Student: The target is a glycosyltransferase family 2 protein from Streptococcus agalactiae.
Target sequence: MSDKFSNKISVIVPLYNVEKYIINCISSLTNQTYQNIEIILIDDGSTDNSGRICKKLAQEDHRIIYLRKENGGVSSARNLGLQYATGSYIGFVDSDDYISKTMYENLLKRLLETNADIAETDFALIDNRFTKKRGKRYRKF
Starting nanobody: QVQLVESGGGLVQAEGSLRLSCLVSGDIPSIHVLGWYRQAPGKQREFVARITNEGITNYADSVRGRFTISKDNSKKTLYLQMGSLQPEDTAVYYCRLQTPSSYWGQGTQVTVSS

Modelled complex:
């Protein structure tokens, strides 16, 4: 039986040549008030310092997992991230973006308040593709 | 197809050491994460340590500085060197290979007496 109180969020961050932005993006994730997250960085074949920066950050925080693939586009990077996600909830964050400090705490709280069936599913997707720079949107599967 | 077999568990006194091994049979994809998890009686399985194909290691805070994860690619073997063991480290330890699929070993018991 899955643990219905396990509310880990897997945050998938596809990245490609974002050395100037990636520290701010990852910092907004590591500084979330909701701490039960894993951060999956999928490097889509960067040729700048993105990989070096991400590897260093991953060594400093065990919630960060860095994986590198040959360049294949953002959809291929998102798909790889989904395959490695272990959380009950999935979020997507663009590598040149950042989120508010309480974003995932508030989204998870709203999801649990608005969906009585969540305890019967193993996970739900939180999709941030519609979120402006300061907020995140999610959807349920 | 892929199978993981842990060994090296046992009974050890507090402050002692153990080295766990995990033999991986089958082909390991180039993108992968190898790791150790543990489950104490009545508790949920928890992360202990991981090493990625890039060689990036991470440890749970409770074991950092005491445990060392490593691998030998030629022997397809993952290791966990456990030092300064305490009774709270008593658990079944599981090896995990994460690819697009997730593979688990059967576990090896580690018991630390006070």
């Amino acid at each position: 039986m899955s643990d219905k109180f396990s509310n880990k969020i897997s945050v998938i961050v596809p990245l490609y040549n974002v050395e100037k932005y990636i520290i701010n993006c990852i910092s907004s994730l590591t500084n979330q008030t909701y701490q039960n997250i894993e951060i999956i960085l999928i490097d889509d074949g960067s040729t700048d310092n993105s990989g070096r920066i991400c590897k260093k950050l991953a060594q400093e925080d065990h919630r960060i997992i860095y994986l590198r693939k040959e360049n294949g586009g953002v959809s291929s990077a998102r798909n790889l991230g989904l395959q490695y996600a272990t959380g009950s909830y999935i979020g997507f964050v663009d590598s040149d973006d950042y989120i508010s400090k309480t974003m995932y705490e508030n989204l998870l709280k709203r999801l649990l308040e608005t969906n009585a069936d969540i305890a019967e599913t193993d996970f739900a997707l939180i999709d941030n593709r519609f979120t402006k720079k300061r907020g995140k949107r999610y959807r349920k599967f | 197809q892929v199978q993981l077999v842990e060994s090296g568990g046992g009974l050890v006194q507090a402050e002692g050491s153990l080295r766990l091994s995990c033999l991986v049979s089958g082909d390991i994809p180039s993108i992968h994460v190898l790791g150790w998890y543990r489950q104490a009686p009545g508790k949920q399985r928890e992360f202990v340590a991981r090493i990625t194909n890039e060689g990036i290691t991470n440890y749970a805070d409770s074991v950092r500085g005491r445990f060392t994860i490593s691998k030998d690619n030629s022997k397809k073997t993952l290791y966990l060197q456990m030092g300064s063991l305490q009774p709270e480290d008593t658990a079944v330890y599981y090896c995990r290979l994460q690819t697009p699929s997730s593979y688990w070993g059967q576990g090896t018991q580690v018991t630390v007496s006070s």
Every structure and every verdict on binding here is computed, judged from modelled complexes and how their interfaces score, not measured.

Student: First, N58I, Y59W and R96W together, counting residues straight along the chain. In the binder's CDR2, N58 H-bonds through its side chain to the backbone of the target's A58 and packs against the target's H62, while Y59 only grazes H62. In CDR3, R96 brushes the target's T86. Which is predicted to bind more tightly, this variant or the starting design?

Tutor: The starting design, by a large predicted margin, so it remains the running best. The variant's modelled pose is too uncertain to show what the new residues touch. One likely factor is that isoleucine's side chain cannot H-bond as asparagine's does, but three mutations changed at once and none can be singled out.

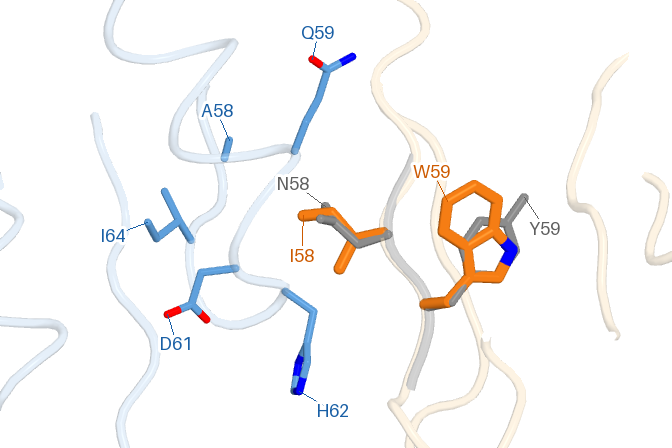
N58I and Y59W, with the old side chains in gray, the new ones in orange and the target's A58, Q59, D61, H62 and I64 in blue, the variant laid onto the earlier design's pose. Only one of the repeated predictions is pictured each time, with dashes for its possible hydrogen bonds; the text goes by what most predictions agree on, which may be fewer bonds.

Student: Next, N53D with Q98R. N53, in CDR2, lightly touches the target's L67. Q98, in CDR3, H-bonds to the backbone of the target's Y84 and packs against that residue. Stronger binder, weaker binder or no change?

Tutor: Stronger binder, by a plain predicted margin. This variant becomes the running best, so D53 and R98 carry forward. D53 touches L67 as lightly as N53 did. R98 keeps the H-bond to Y84's backbone and adds a salt bridge with the target's E38. That pairing of opposite charges is the likely gain, though Q98R is never tested alone.

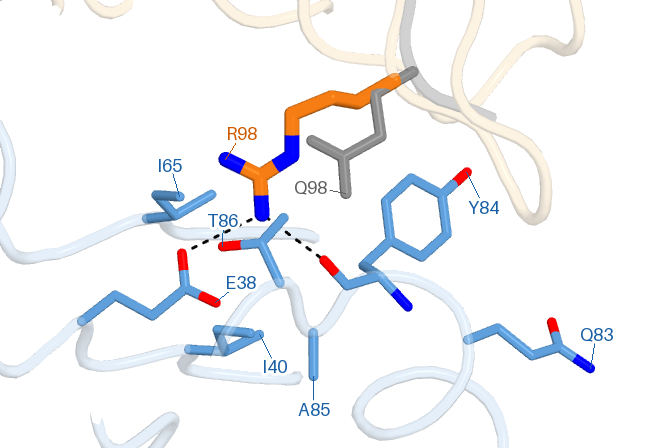
Q98R beside the target's E38, I40, I65, Q83, Y84, A85 and T86.

Student: Now N58F and Y59W. N58 still H-bonds to the target's A58 backbone and packs on H62, and Y59 still makes only slight contact with H62. Is predicted binding impaired?

Tutor: Yes, severely, according to the predictions, and the running best stands. The model settles on no dependable placement, so F58 and W59 have no contacts worth reading. Phenylalanine is bulkier than asparagine and has no side-chain H-bond to offer, which may be part of the problem. W59 could share the blame.

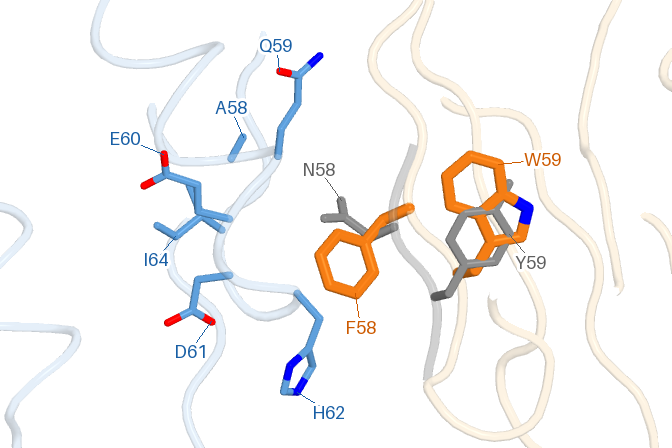
N58F and Y59W near the target's A58, Q59, E60, D61, H62 and I64.

Student: Consider I31M, N58D and T99V. I31, in CDR1, packs on the target's L67, K69 and Y84, and its own backbone H-bonds to Y84. N58 has the A58 and H62 contacts already described. T99, in CDR3, lightly touches the target's Q83 and Y84. Which should bind more tightly, this variant or the running best?

Tutor: The running best, by a wide predicted margin, so nothing carries forward. The variant's interface can't be modelled reliably. N58D puts a negative charge where a neutral polar side chain sat, a possible cause. I31M and T99V are milder swaps, and the contacts don't reveal whether they matter.

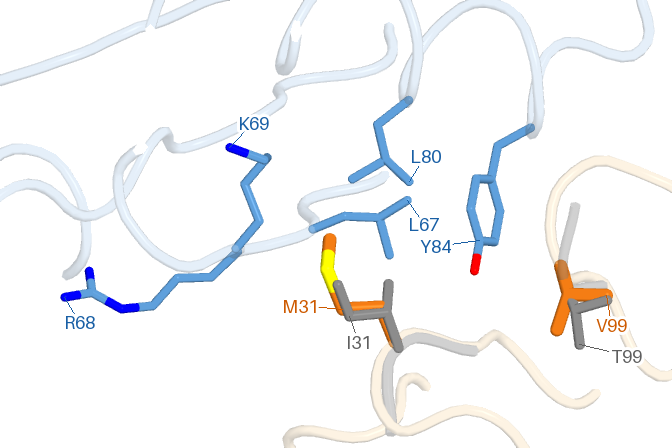
I31M and T99V near the target's L67, R68, K69, L80 and Y84, the variant laid onto the earlier design's pose.

Student: What about I31T with Y59H? I31 has the same packing on the target's L67, K69 and Y84, plus its backbone H-bond to Y84. Y59 sits at the edge of H62. Which bin: stronger, weaker or unchanged?

Tutor: Weaker binder, and by a lot, the predictions say. The running best is kept. No trustworthy pose emerges, so the new contacts are unknown. Threonine is smaller and more polar than isoleucine, so it probably fills that greasy contact less well, but Y59H came along with it.

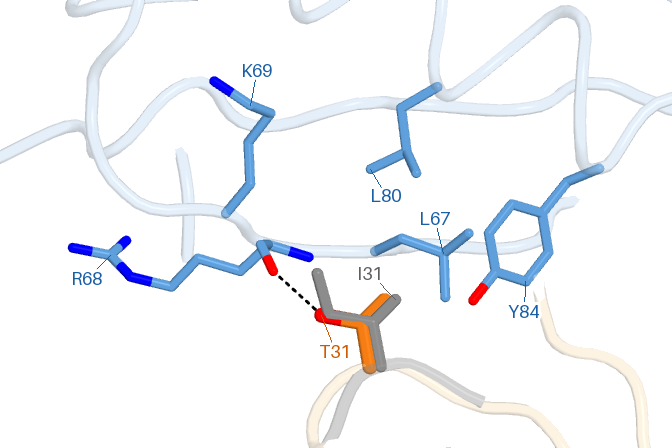
I31T near the target's L67, R68, K69, L80 and Y84.

Student: Then V33F, T99W and P100Q. V33, in CDR1, lightly touches the target's I65 and L67. T99 skims Q83 and Y84, and P100, in CDR3, packs on those same two target residues. Is predicted binding impaired?

Tutor: Yes, and heavily, so the running best is unchanged. Where the three new side chains would land is unclear from the model. Two large aromatic rings replace small side chains here, and crowding is a reasonable guess. P100Q also trades a compact nonpolar residue for a polar one, and the three effects can't be separated.

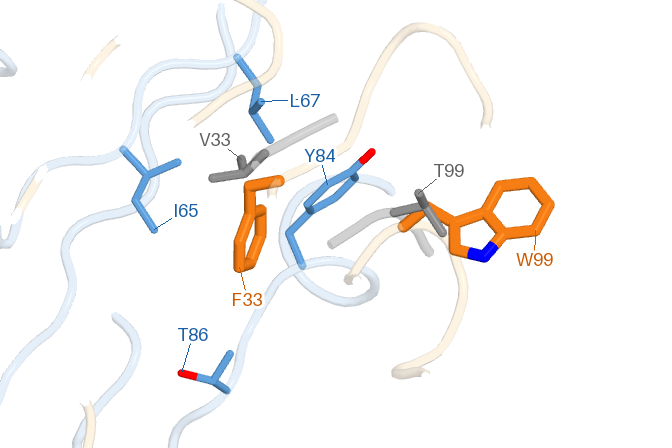
V33F and T99W near the target's I65, L67, Y84 and T86.

Student: Try I31Y and P100I. I31 packs on the target's L67, K69 and Y84 and H-bonds to Y84 through its backbone, while P100 packs on Q83 and Y84. Which is the tighter predicted binder, the variant or the running best?

Tutor: The running best, again by a large predicted difference, and it stays in place. The modelled complex is too unsure for Y31 or I100 to be assigned any contact. Tyrosine is larger than isoleucine and carries a polar hydroxyl, so it may fit poorly. P100I keeps a nonpolar side chain, and its own effect is unknown.

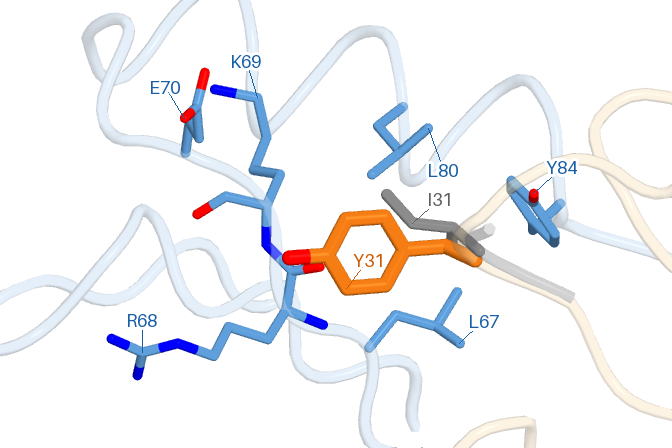
I31Y near the target's L67, R68, K69, E70, L80 and Y84, the variant laid onto the earlier design's pose.

Student: Next, I56Y with T99N. I56, in CDR2, packs on the target's K55, A58, Q59 and Y66. T99 makes its usual slight contact with Q83 and Y84. How would you sort this one: stronger, weaker or no change?

Tutor: Weaker binder, with a large predicted drop, so the running best holds. The model gives no firm position for either new residue. Swapping I56 for a much bigger aromatic side chain is the likelier source of trouble, since I56 has far more contact to lose than T99, but the pair is never split.

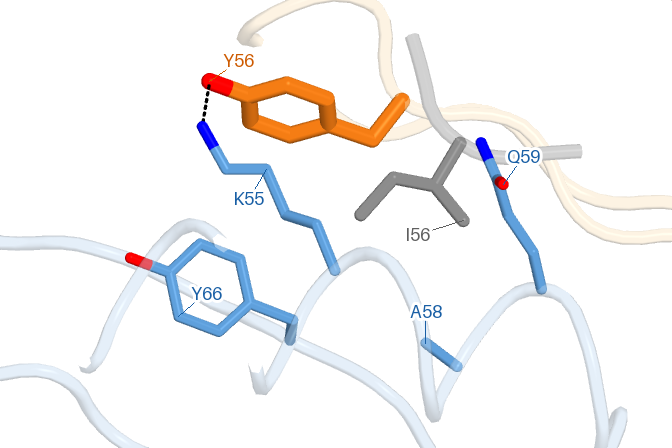
I56Y near the target's K55, A58, Q59 and Y66.

Student: How about I56H and N58M? I56 packs on the target's K55, A58, Q59 and Y66, and N58 contributes its H-bond to A58's backbone and its packing on H62. Is binding predicted to suffer?

Tutor: Yes, badly, and neither mutation is kept. Again there is no pose solid enough to read. The swaps run opposite ways in polarity: a polar ring replaces a greasy side chain at 56, and a greasy chain replaces a polar one at 58. Either mismatch could hurt.

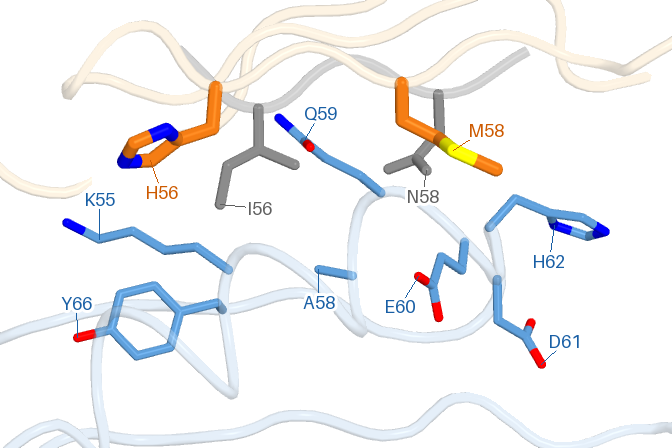
N58M and I56H near the target's K55, A58, Q59, E60, D61, H62 and Y66.

Student: Now Y59F and R98I. Y59 lightly touches the target's H62. R98 forms the salt bridge with the target's E38 and H-bonds to Y84's backbone. Variant or running best: which is predicted to bind more tightly?

Tutor: The running best, by a plain margin, so R98 and Y59 remain. This time the contacts can be read. F59 touches H62 as slightly as before, while I98 only skims the target's Y84 and T86. Isoleucine has no charge for E38 and no side-chain H-bond for Y84, which probably accounts for the loss.

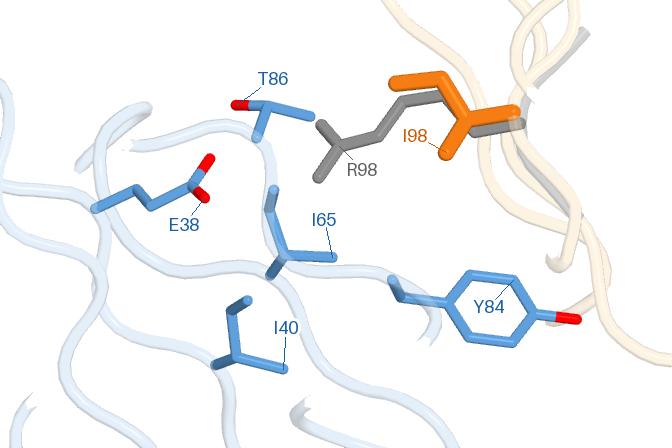
R98I near the target's E38, I40, I65, Y84 and T86.

Student: Take R98G with T99Y. R98 has its salt bridge to the target's E38 and its H-bond to Y84's backbone, and T99 lightly meets Q83 and Y84. Stronger, weaker or unchanged?

Tutor: Weaker binder, with a large predicted loss, and the running best continues. The new contacts can't be trusted. Glycine has no side chain, so everything R98's side chain offered is gone, a likely cause. The larger T99Y may add to it.

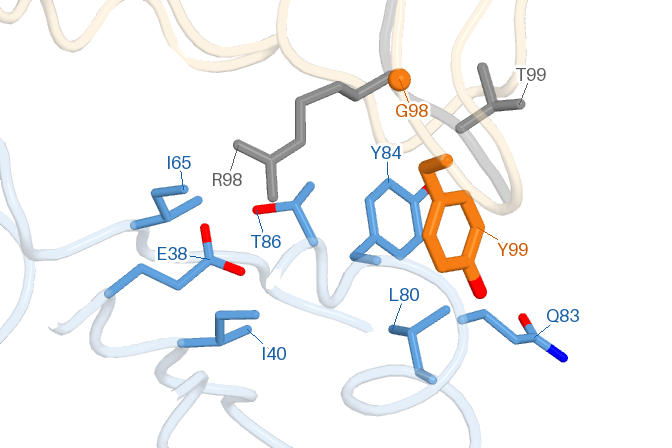
R98G and T99Y near the target's E38, I40, I65, L80, Q83, Y84 and T86, the variant laid onto the earlier design's pose.

Student: And V33K plus T57K? V33 lightly touches the target's I65 and L67. T57, in CDR2, just reaches the target's Q59. Is predicted binding impaired?

Tutor: Yes, strongly, so both lysines are dropped. The complex isn't modelled with enough certainty to place them. A charged lysine at 33 would face the nonpolar I65 and L67, a plausible mismatch, though T57K can't be cleared.

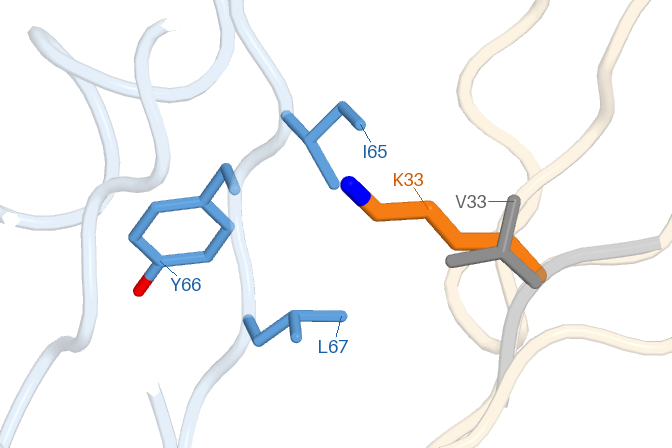
V33K near the target's I65, Y66 and L67, the variant laid onto the earlier design's pose.

Student: Next, E54D, R98G and P100D. E54, in CDR2, forms a salt bridge with the target's K55 and packs on Y66. R98 bridges to E38 and H-bonds to Y84's backbone, and P100 packs on Q83 and Y84. Which is predicted to be tighter, this variant or the running best?

Tutor: The running best, by far, and it is retained. No reliable interface is left to describe. E54D keeps the negative charge on a shorter side chain, whereas R98G removes a side chain and P100D puts a charge where a nonpolar residue packed. The last two look more disruptive, but that is only an inference.

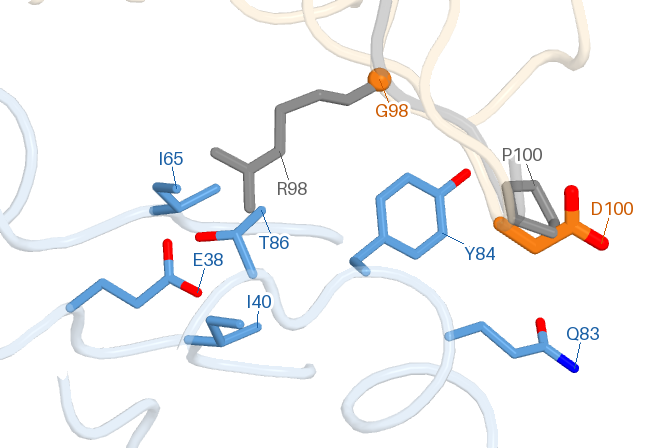
R98G and P100D near the target's E38, I40, I65, Q83, Y84 and T86, the variant laid onto the earlier design's pose.

Student: Consider V33I, I56V and N58S. V33 lightly touches the target's I65 and L67. I56 packs on K55, A58, Q59 and Y66. N58 H-bonds to A58's backbone and packs on H62. Which bin does this fall into?

Tutor: Stronger binder, by a plain predicted margin. It becomes the running best, and I33, V56 and S58 carry forward. I33 now packs on the target's L67 and Y84, and S58 keeps both of N58's contacts. V56 packs only on K55. Elsewhere, the binder's E54 packs on K55 and R68 instead of Y66, and its framework R64 H-bonds to Q59's backbone. The extra greasy bulk of I33 may help, but the three mutations are never separated.

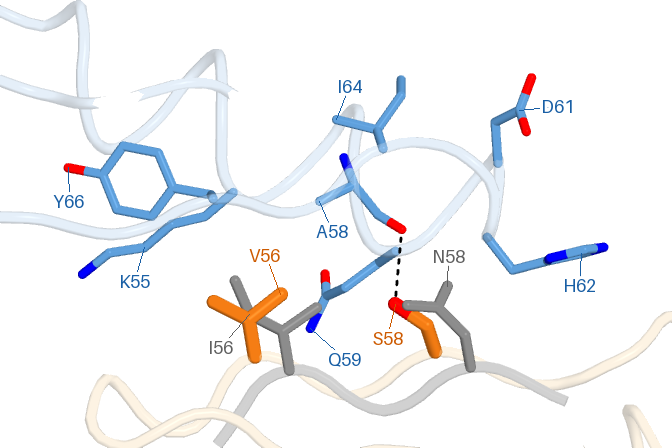
N58S and I56V near the target's K55, A58, Q59, D61, H62, I64 and Y66.

Student: Now H32Y and E54T. H32, in CDR1, lightly touches the target's Y84. E54 has its salt bridge with K55 and packs on K55 and R68. Is binding impaired, as predicted?

Tutor: No, it's preserved: the two are predicted to be about equal. With no gain, the running best keeps H32 and E54. Y32 lightly touches the target's L67 and Y84, while T54 has only slight contact with K55. The contacts don't explain why losing a salt bridge costs so little; H32Y may be compensating.

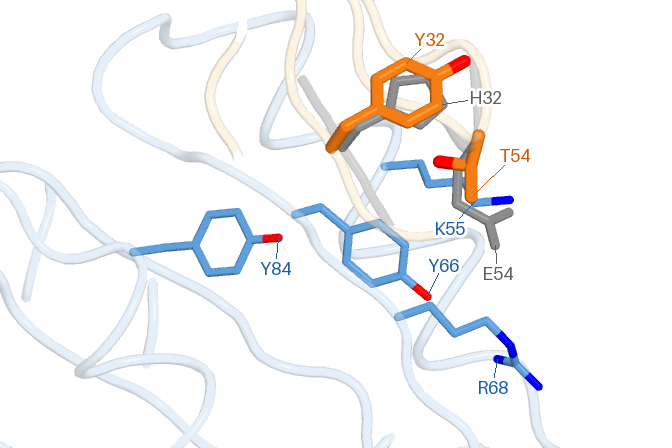
E54T and H32Y near the target's K55, Y66, R68 and Y84.

Student: What about R50T and P100E? R50, in CDR2, H-bonds to the backbone of the target's H62 and packs on I65. P100 packs on Q83 and Y84. Which should bind more tightly, the variant or the running best?

Tutor: The running best, by a large predicted margin, so R50 and P100 stay. T50 finds no lasting contact with the target, and E100 only skims Q83 and Y84. The binder's I33 shifts its packing from Y84 to I65, R98 packs on T86, and S58 loses its H-bond to A58's backbone. Threonine is probably too small to replace arginine here, though P100E may contribute.

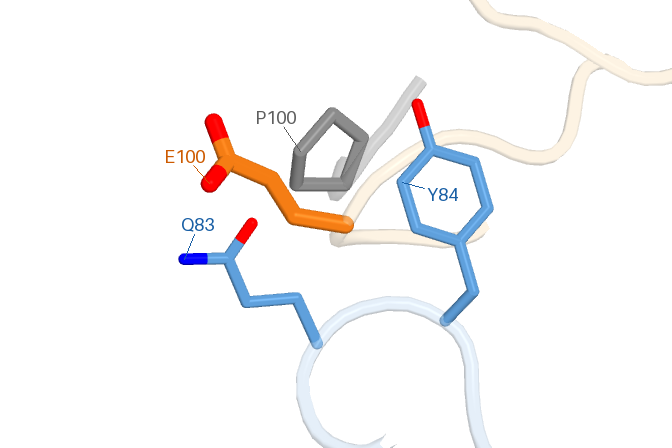
P100E near the target's Q83 and Y84.

Student: And I33L, S58R and R98Y? I33 packs on the target's L67 and Y84, S58 H-bonds to A58's backbone and packs on H62, and R98 H-bonds to Y84's backbone. Stronger, weaker or no change?

Tutor: Weaker binder, with a large predicted fall, so the running best is untouched. The variant's pose is too doubtful to yield contacts. S58R puts a big charged side chain where a small neutral one fitted, which could be enough, but I33L and R98Y are equally open to suspicion.

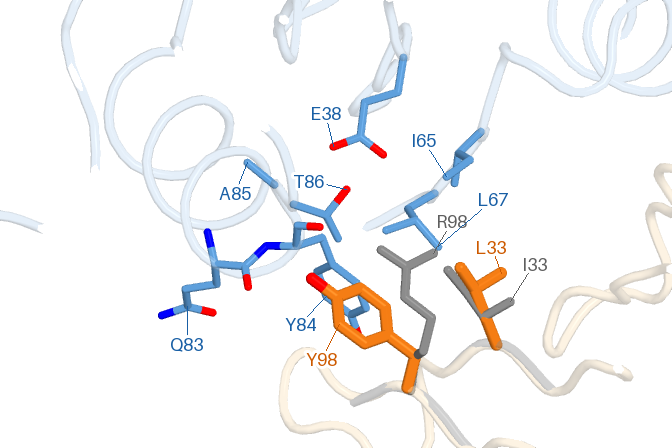
R98Y and I33L near the target's E38, I65, L67, Q83, Y84, A85 and T86, the variant laid onto the earlier design's pose.

Student: So which design comes out best overall?

Tutor: The one carrying N53D, Q98R, V33I, I56V and N58S. It is predicted to be far better than the starting design, with a confidently modelled interface, though whether it really binds is unknown.
Best design: QVQLVESGGGLVQAEGSLRLSCLVSGDIPSIHILGWYRQAPGKQREFVARITDEGVTSYADSVRGRFTISKDNSKKTLYLQMGSLQPEDTAVYYCRLRTPSSYWGQGTQVTVSS

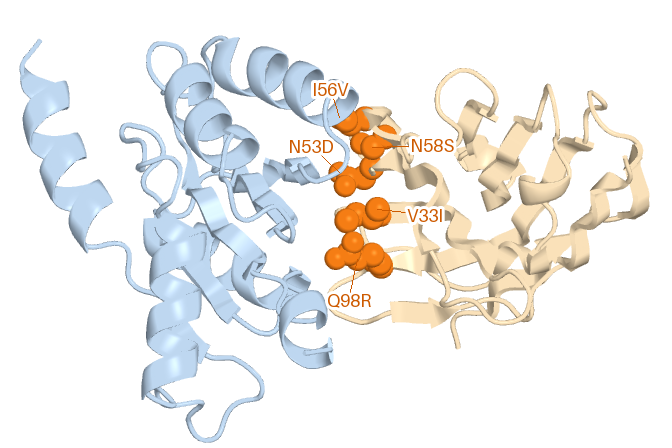
The whole final complex, with the target in pale blue, the binder in pale orange and the side chains that differ from the start as orange spheres.

Student: What does this target want from a binder, then?

Tutor: The predictions favor greasy side chains in CDR1. I31 packs on the target's L67, K69 and Y84, and every variant that replaces it falls far behind, always with other mutations alongside. At 33, isoleucine appears in a gain, while phenylalanine, lysine and leucine appear in large losses.

In CDR2, they favor a small, neutral, polar residue at 58: asparagine or serine can H-bond to A58's backbone and pack on H62. Avoid greasy, bulky or charged replacements there. Keep 56 modest and nonpolar, as isoleucine or valine, rather than tyrosine or histidine. R50 looks worth keeping for H62 and I65, though its one test also changed P100. E54's salt bridge with K55 seems less critical, since a variant without it holds level.

In CDR3, arginine at 98 is favored over isoleucine, glycine or tyrosine. Its H-bond to Y84's backbone persists in the final model, but the E38 salt bridge seen earlier does not, so that bridge is a less certain guide. Keep P100 against Q83 and Y84: polar, acidic and isoleucine replacements all sit in variants with large losses. Most of these mutations were tested in company, so treat each lesson as a lead, not a proof.